The target is a YokE-like PH domain-containing protein from Bacteroidota, possibly one domain of it.

Target sequence: MINDLKKFLNEKQDLRAVEKTLKKINSLLILNEEVKYIVVQKKPAINWSPDCIVLTNKRIIFCRPRNFGLAMDVHGYNWKDVADCHIKEGIMRATFTMRTVRNRSNMMDYLPKNQARKLYQFAQEREGEMREFRRQRELEDKRATAGGGTVVNNAQTPNESS

Starting nanobody, numbered sequentially along the chain: QVQLVESGGGLVRPGGSLRLSCAASGSDFEFNSFGWYRQAPGKQRELVARIYVFDDPSYADSVKGRFTISRDNAKNAVYLQMNSLKPEDTAVYYCNANSYLGGYSEYWGQGTQVTVSS

Modelled complex:
């Protein structure tokens, strides 16, 4: 746990909020799921239990503490289901918005600008990978349906992770 | 804009090791993802390894367990440690950077030759 937090020290993140969030979501992670980053909301007033966005290799997870931090609402979205995301930067803080392929959405405001930029970059990287995966699968289905007479040696690259 | 300069290529015997470096200049290094690609004569350029914005790596199956990608945000550098090299690893290796901030941007270095031969 402490070693997992060291990479956040250079981001000026709220270490107490990161630790509390990791403790609460750790049992909710599925097989081979790994936390990559945590974005901590920072409102102008003192906030003992700030909202967070947790990024994993499998999901984006919106975490909202309740009951003075004794409970937490957790809404996770598999990267495969993310259709679109958007960042709106203000002077000091940013708002992140995402929409799923089933037209559900979530957002979080008051994100520190540098953390929000990394969040957006990561989300776009996952979105781009999923769009390409879907495109290649559609091409394979069309070739199989048409009776596939053309040999394409590298139409599917097993070396890419997905 | 981002400029990428590769170094560390050379001639090495099978089973040997090399470490490639990619010096990145320009703004926003910590907000980019980086990759190493390679192109052997007569072949298409292929992805070897990529490191995403949170230092999470991805590897081609042909290099898993032998190659390690890393980055150092303080030095604005990306590395590819290549161990247990094989003749089929012979290629020109290219550093690549991708950014989505302000729209999609893609940057390439000029490449460095790696030759694995007895």
């Amino acid at each position: 746990m402490i070693n997992d937090l060291k990479k956040f020290l250079n981001e000026k993140q709220d270490l107490r909020a990161v630790e509390k969030t990791l403790k609460k979501i750790n049992s909710l992670l599925i097989l081979n799921e790994e936390v990559k980053y945590i974005v901590v909301q920072k409102k102008p007033a003192i906030n003992w239990s700030p909202d967070c966005i947790v990024l994993t290799n499998k999901r984006i997870i919106f975490c909202r503490p309740r009951n003075f931090g004794l409970a937490m609402d957790v809404h996770g979205y598999n990267w495969k289901d993310v259709a679109d995301c958007h960042i709106k930067e203000g002077i000091m803080r940013a708002t992140f918005t995402m929409r799923t392929v089933r037209n559900r959405s979530n957002m979080m405001d008051y994100l520190p600008k540098n953390q929000a930029r990394k969040l957006y970059q990561f989300a776009q990287e996952r979105e781009g990978e999923m769009r390409e995966f879907r495109r290649q699968r559609e091409l394979e289905d069309k070739r199989a349906t048409a009776g596939g007479g053309t040999v394409v040696n590298n139409a599917q690259t097993p070396n890419e992770s997905s | 804009q981002v400029q990428l300069v590769e170094s560390g290529g050379g001639l090495v015997r099978p089973g040997g090791s090399l470490r490639l470096s990619c010096a990145a200049s320009g703004s926003d290094f910590e907000f980019n993802s980086f990759g190493w690609y390679r192109q052997a004569p007569g072949k298409q350029r292929e992805l070897v390894a990529r490191i995403y914005v949170f230092d999470d790596p991805s590897y081609a199956d042909s290099v898993k367990g032998r190659f390690t990608i890393s980055r150092d945000n303080a030095k604005n550098a990306v590395y590819l440690q290549m161990n247990s090299l094989k003749p089929e690893d012979t290629a020109v290796y290219y550093c690549n950077a991708n950014s989505y901030l302000g729209g999609y941007s893609e940057y390439w270095g000029q490449g460095t030759q790696v030759t694995v031969s007895s």

All structures and binding outcomes here are computed predictions, and none comes from an experiment.

Binder Asp56, in CDR2, rests against the target's Lys36. What happens if we mutate Asp56 to Arg?

Prediction: A loss, with no reliable placement of the mutant on the target. Putting a positive charge beside a lysine probably turns attraction into repulsion.

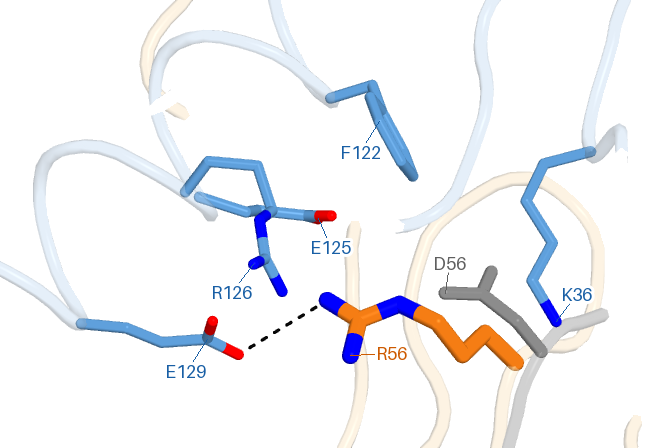
Asp56 to Arg near target Lys36, Glu125 and Arg126, with the old side chain gray, the new one orange and target residues blue. Throughout, dashed lines are the polar contacts of just the one model drawn; only those that persist from model to model count as bonds in the text.

Binder Phe54 lies against target Lys36, Tyr37, Leu55, Lys118 and Phe122, while Tyr100 in CDR3 touches target Gln121, Gln124 and Glu125 and has a backbone hydrogen bond to Gln121. How does a mutant combining Phe54 to Val, Asp56 to Glu and Tyr100 to Thr fare?

Prediction: The combination is a predicted loss, and its pose is uncertain. Shrinking two aromatic side chains may remove too much packing, but no single mutation can be blamed.

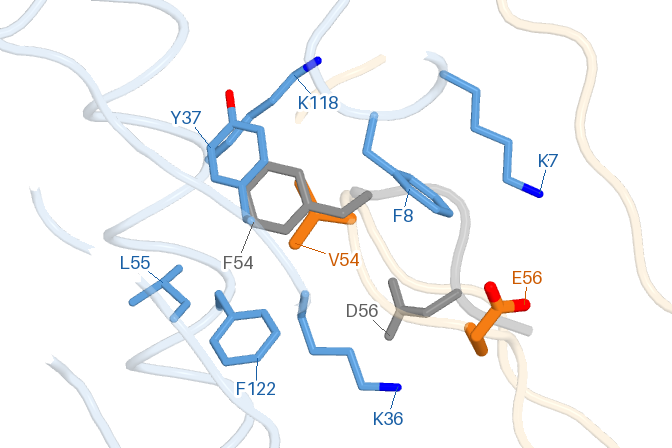
Phe54 to Val and Asp56 to Glu, with target Lys36, Tyr37, Lys118 and Phe122.

In CDR3, Asn98 makes a backbone hydrogen bond to the target's Gln121. What does Asn98 to Tyr do?

Prediction: It brings a gain and joins the parent sequence. Tyr98 keeps the bond and reaches target Glu125. Binder Ser33 adds a hydrogen bond to Gln121, although Tyr100 stops packing there. The larger side chain may cover this target helix more fully.

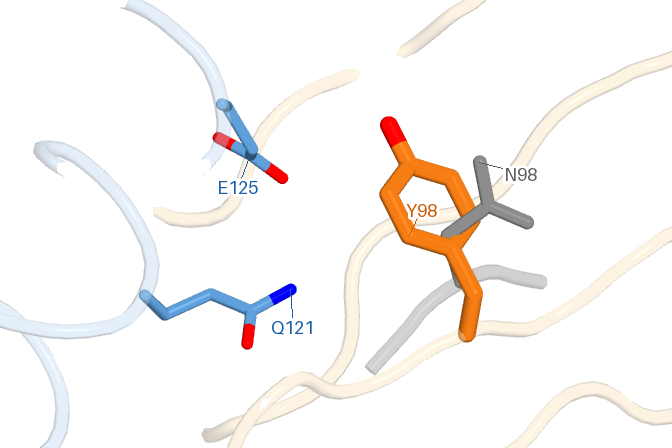
Asn98 to Tyr beside target Gln121 and Glu125.

Binder Phe54 sits where the target's strand residues Lys36, Tyr37 and Leu55 meet its helical Lys118 and Phe122. What about Phe54 to Leu alone?

Prediction: A gain is predicted, so Leu54 is carried forward. It keeps these contacts except Leu55, while binder Val53 lets go of Lys118. A smaller, still hydrophobic side chain may fit the pocket more comfortably than a rigid ring.

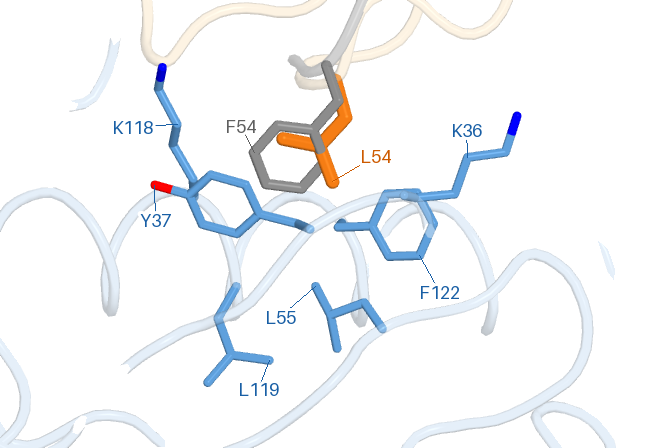
Phe54 to Leu among target Lys36, Tyr37, Leu55, Lys118 and Phe122.

Glu30 in CDR1 forms a salt bridge with target Lys118 but lies near the like-charged target Glu11. Binder Leu54 occupies the pocket, and Ser99 grazes target Gln121. What follows from Glu30 to Asn, Leu54 to Arg and Ser99 to Arg together?

Prediction: A large loss, with no dependable pose. Removing the acid and placing arginine in a lysine-flanked pocket could both hurt, though the three effects cannot be separated.

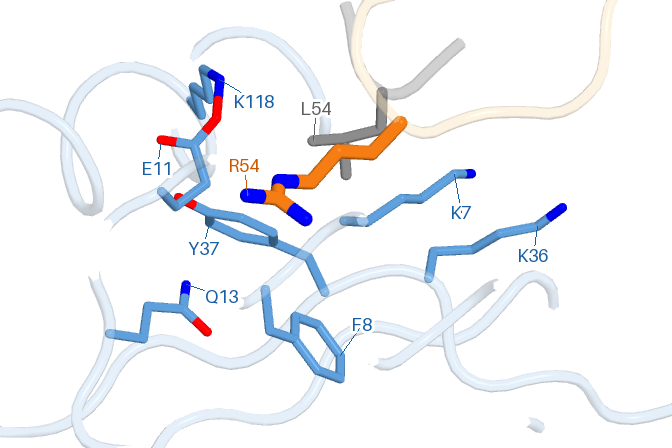
Leu54 to Arg, laid onto the parent's pose, near target Lys36, Tyr37 and Lys118.

Binder Tyr52 leans on target Glu125 and hydrogen-bonds to Glu129. Leu54 fills its pocket, and Tyr100 lies along target Gln124 and Glu125. How do Tyr52 to Phe, Leu54 to His and Tyr100 to His work in combination?

Prediction: The predicted loss is large, and the binding position is left unresolved. A polar histidine may suit the hydrophobic pocket poorly, but the other two mutations could contribute.

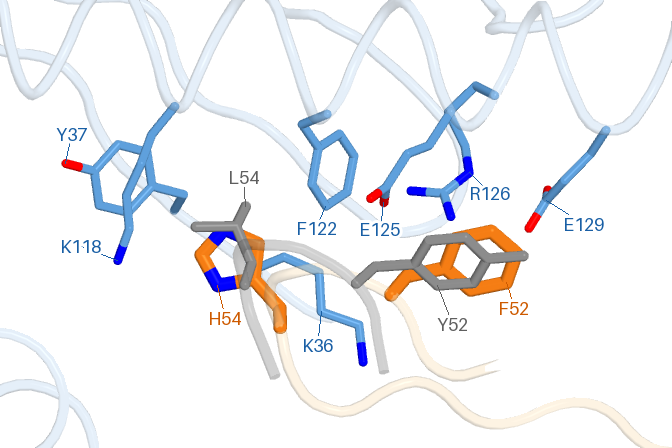
Leu54 to His and Tyr52 to Phe, with target Tyr37, Phe122, Glu125 and Glu129.

Ser33 in CDR1 hydrogen-bonds to the target's Gln121 and Glu125. What is the effect of Ser33 to Arg?

Prediction: This mutant gives a loss. Arg33 forms a salt bridge with Glu125, and binder Asp55 forms one with target Arg126, but the nanobody shifts. Tyr52 loses its bond to target Glu129, Val53 leaves Phe122 and Leu54 leaves Lys36. Arginine is probably too long for the space serine occupies, despite its complementary charge.

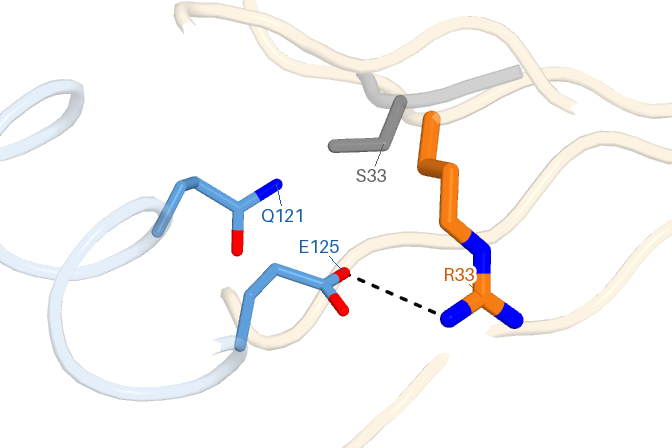
Ser33 to Arg facing target Gln121 and Glu125.

Binder Phe31 lies across the target's helical Asn114, Arg117 and Lys118. What if we change Phe31 to Ile?

Prediction: A large loss results, and no trustworthy complex emerges. A flat ring can pack against the long side chains of arginine and lysine and interact with their charges, which branched isoleucine probably cannot reproduce.

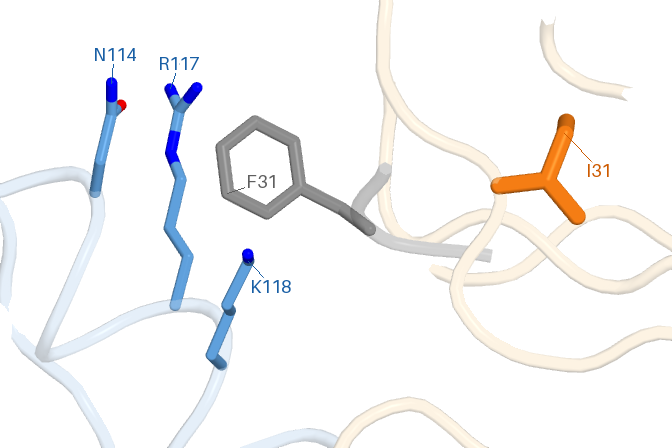
Phe31 to Ile, laid onto the parent's pose, with target Asn114, Arg117 and Lys118.

Leu101 in CDR3 nestles against target Arg117 and Tyr120. Where does Leu101 to His lead?

Prediction: To a predicted loss. The pose moves, and His101 keeps Arg117 but trades Tyr120 for packing and a hydrogen bond with target Glu89. The polar contact apparently does not make up for the hydrophobic fit it replaces.

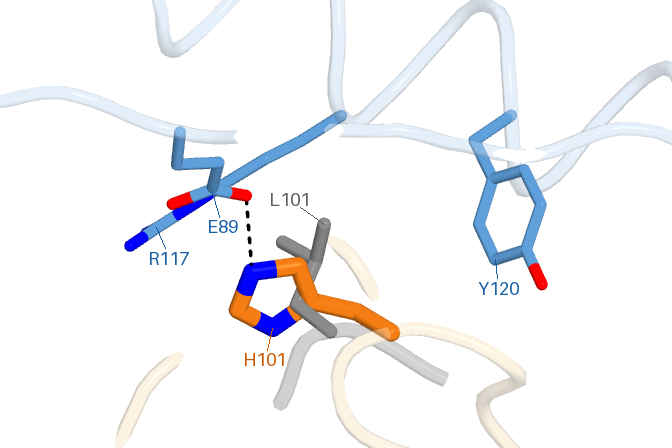
Leu101 to His near target Glu89, Arg117 and Tyr120.

Binder Tyr52 touches two target acids, Glu125 and Glu129. What should we expect from Tyr52 to Glu?

Prediction: Essentially no change, and the parent sequence stays. In a shifted pose, Glu52 sits close to both acids but forms a salt bridge with target Arg126. Attraction and repulsion may cancel, and the tyrosine appears dispensable.

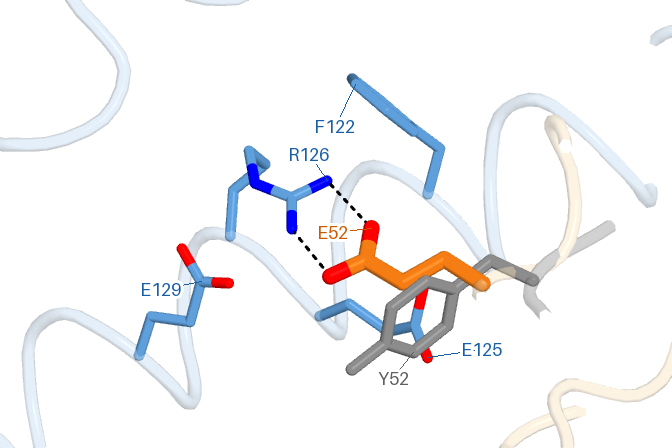
Tyr52 to Glu among target Glu125, Arg126 and Glu129.

Binder Tyr100 has its backbone bond to target Gln121 and packs along Gln124 and Glu125. How does Tyr100 to Ser compare?

Prediction: The smaller residue brings a loss. Ser100 retains the bond and the Gln124 contact but does not reach Glu125, which binder Val53 now touches. The ring's coverage of the helix seems to matter beyond the backbone bond.

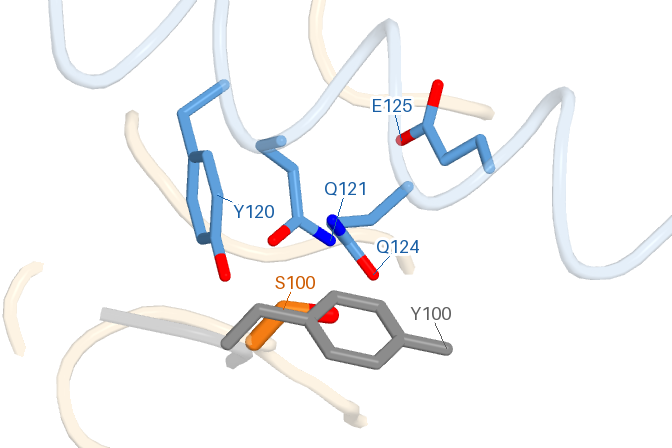
Tyr100 to Ser alongside target Gln121, Gln124 and Glu125.

In the parent sequence, Tyr52 contacts target Glu125 and Glu129, Asp56 only brushes target Lys36, and Ser99 only brushes target Gln121. What comes of Tyr52 to Gly, Asp56 to Glu and Ser99 to Thr?

Prediction: Together they give a predicted gain, and all three enter the parent sequence. Gly52 has almost no contact, but Glu56 forms a salt bridge with Lys36, Thr99 hydrogen-bonds to Gln121, and binder Asp55 pairs with target Lys7. Removing the ring may let CDR2 settle while the longer acid reaches its partner, though the credit belongs to the set.

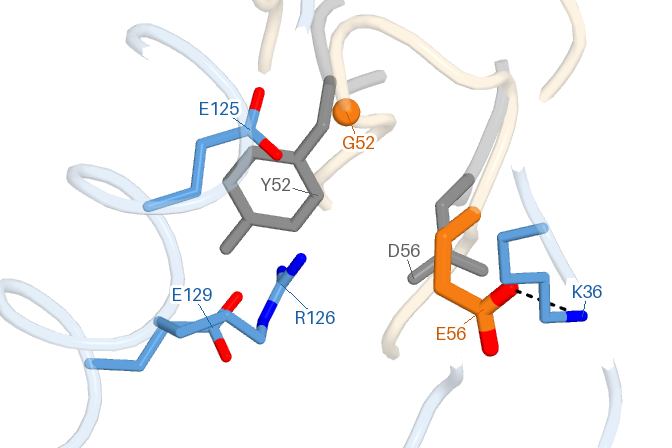
Asp56 to Glu and Tyr52 to Gly, with target Lys36, Glu125, Arg126 and Glu129.

Binder Thr99 now hydrogen-bonds to the target's Gln121. What does Thr99 to Ile do?

Prediction: It causes a large loss. Ile99 scarcely meets Gln121, and the salt bridges from binder Glu30 to target Lys118 and from Asp55 to Lys7 disappear. Isoleucine is branched like threonine but bulkier and without a hydroxyl, so a small polar group here probably helps seat the wider interface.

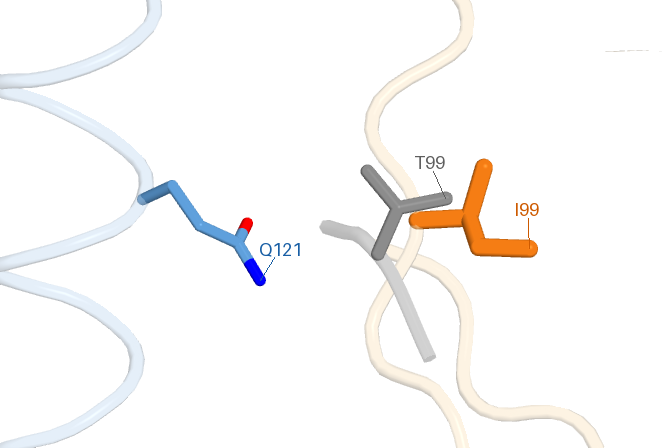
Thr99 to Ile beside target Gln121.

Binder Gly52 skims target Glu125. Val53 packs against target Gln121 and Phe122, with a backbone bond to Glu125, and Tyr100 contacts Gln121 and Gln124. What happens with Gly52 to Tyr, Val53 to Tyr and Tyr100 to Met?

Prediction: A large loss is predicted, with no convincing docking arrangement. Adjacent tyrosines may crowd CDR2, and methionine removes a CDR3 ring, but their shares are unknown.

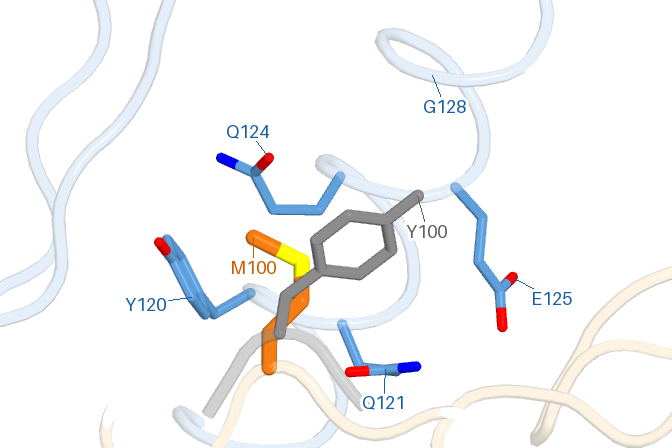
Tyr100 to Met, laid onto the parent's pose, near target Gln121, Gln124 and Glu125.

Binder Gly52 has only that faint contact with target Glu125. How does Gly52 to Asn fare by itself?

Prediction: The outcome is a loss. Asn52 hardly engages target Phe122 or Glu125, and the pose shifts. Binder Tyr98 gains a hydrogen bond to Glu125, but Glu30 leaves Lys118 and Val53 leaves Phe122. In this parent, glycine's small size or flexibility may help the loop sit properly.

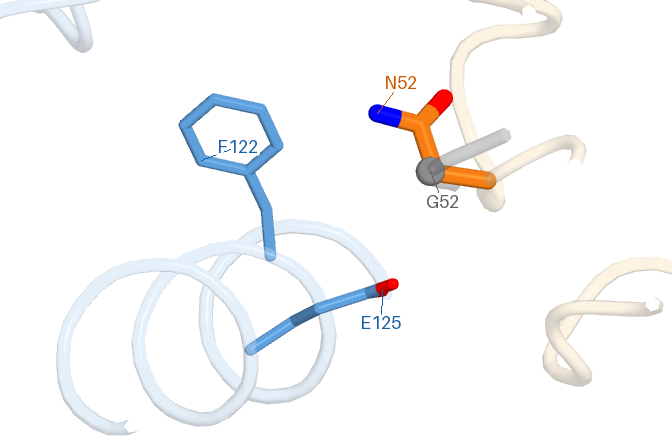
Gly52 to Asn near target Phe122 and Glu125.

Binder Asp28 grazes target Arg117, Asp55 pairs with target Lys7, and Leu101 rests on Arg117 and Tyr120. What is the net effect of Asp28 to Asn, Asp55 to Ser and Leu101 to Phe?

Prediction: Neither gain nor loss is evident, so none is kept. Asn28 remains peripheral, Ser55 has no lasting contact, and Phe101 packs on target Ile87, Glu89 and Arg117. Binder Glu56 gains a salt bridge with target Arg126. The new contacts may offset those given up.

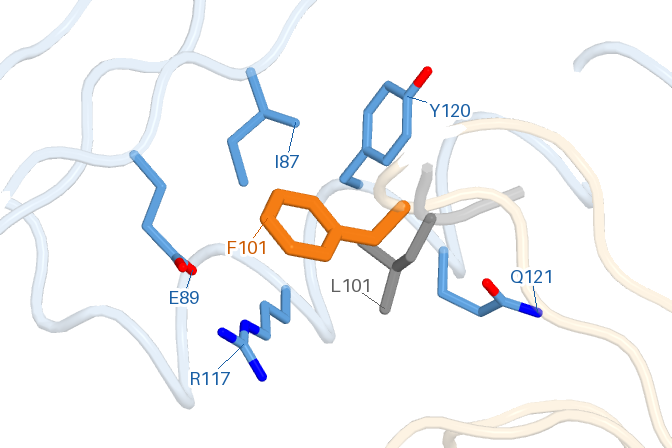
Leu101 to Phe among target Ile87, Glu89, Arg117 and Tyr120.

Binder Leu54 now contacts target Phe8, Lys36, Tyr37 and Phe122. What if this parent takes the reverse mutation, Leu54 to Phe?

Prediction: Restoring the ring is a predicted loss. Phe54 reaches target Leu55 and Lys118 but gives up Phe8 and Lys36, and the nanobody moves. Despite new contacts elsewhere, binder Val53 loses its hold on Phe122 and Glu125, and Asp55 loses Lys7. The ring's bulk probably displaces its neighbors.

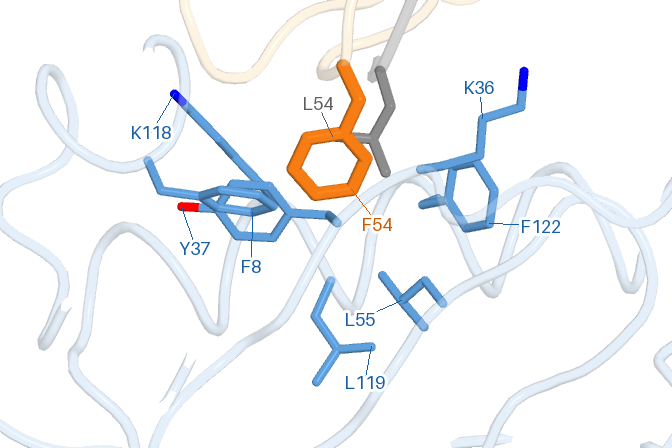
Leu54 to Phe with target Phe8, Lys36, Tyr37, Leu55, Lys118 and Phe122.

With Leu54 again set against target Phe8, Lys36, Tyr37 and Phe122, what does Leu54 to Ala do?

Prediction: This too is a loss. Ala54 keeps Lys36 and Phe122 but misses Phe8 and Tyr37. Binder Glu56 picks up target Arg126, while the salt bridges of Glu30 and Asp55 break. Alanine likely leaves the pocket underfilled.

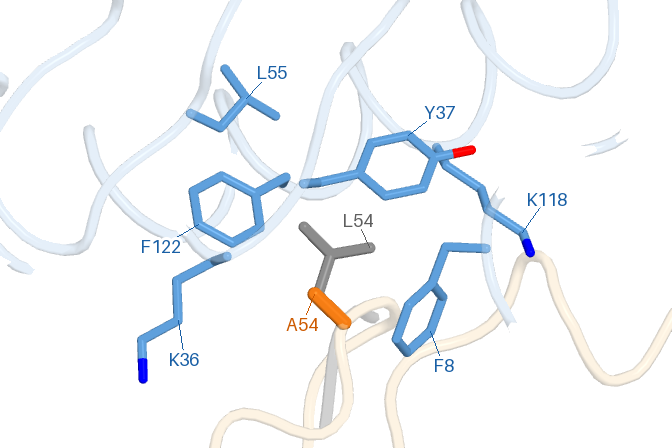
Leu54 to Ala with target Phe8, Lys36, Tyr37 and Phe122.

The best design overall carries Tyr52 to Gly, Phe54 to Leu, Asp56 to Glu, Asn98 to Tyr and Ser99 to Thr. It shows a large predicted gain over the starting nanobody, with a confidently modelled interface.

Final sequence: QVQLVESGGGLVRPGGSLRLSCAASGSDFEFNSFGWYRQAPGKQRELVARIGVLDEPSYADSVKGRFTISRDNAKNAVYLQMNSLKPEDTAVYYCNAYTYLGGYSEYWGQGTQVTVSS

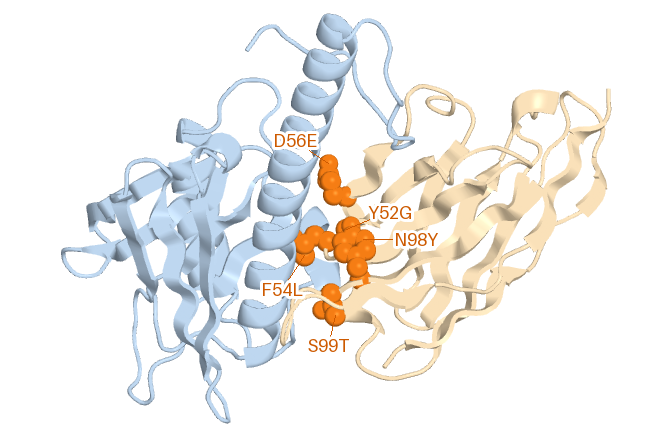
The whole final complex, with the target pale blue, the binder pale orange and side chains that differ from the start as orange spheres.

What, then, does this target want from a binder? The predictions favor close coverage of the target helix running from Asn114 to Glu125. The binder does best with an aromatic ring at 31 against Arg117 and Lys118, tyrosines at 98 and 100 with backbone bonds to Gln121, and a hydrophobic residue at 101 beside Arg117. Small hydroxyl side chains, Ser33 and Thr99, supply further hydrogen bonds to Gln121.

In CDR2, the predictions favor a medium-sized hydrophobic residue, Leu54, in the pocket of target Phe8, Lys36, Tyr37 and Phe122, with Val53 alongside and, in this setting, glycine at 52. Binder acids at 30, 55 and 56 meet target Lys118, Lys7 and Lys36, respectively, although their individual worth is less certain.

The predictions argue against positive charge at binder position 56, a long side chain at 33, a bulky nonpolar one at 99, histidine at 101, removing the rings at 31 or 100, and overfilling or underfilling the pocket at 54. A new salt bridge or hydrogen bond appears to be worth little if the rest of the interface must move to make it.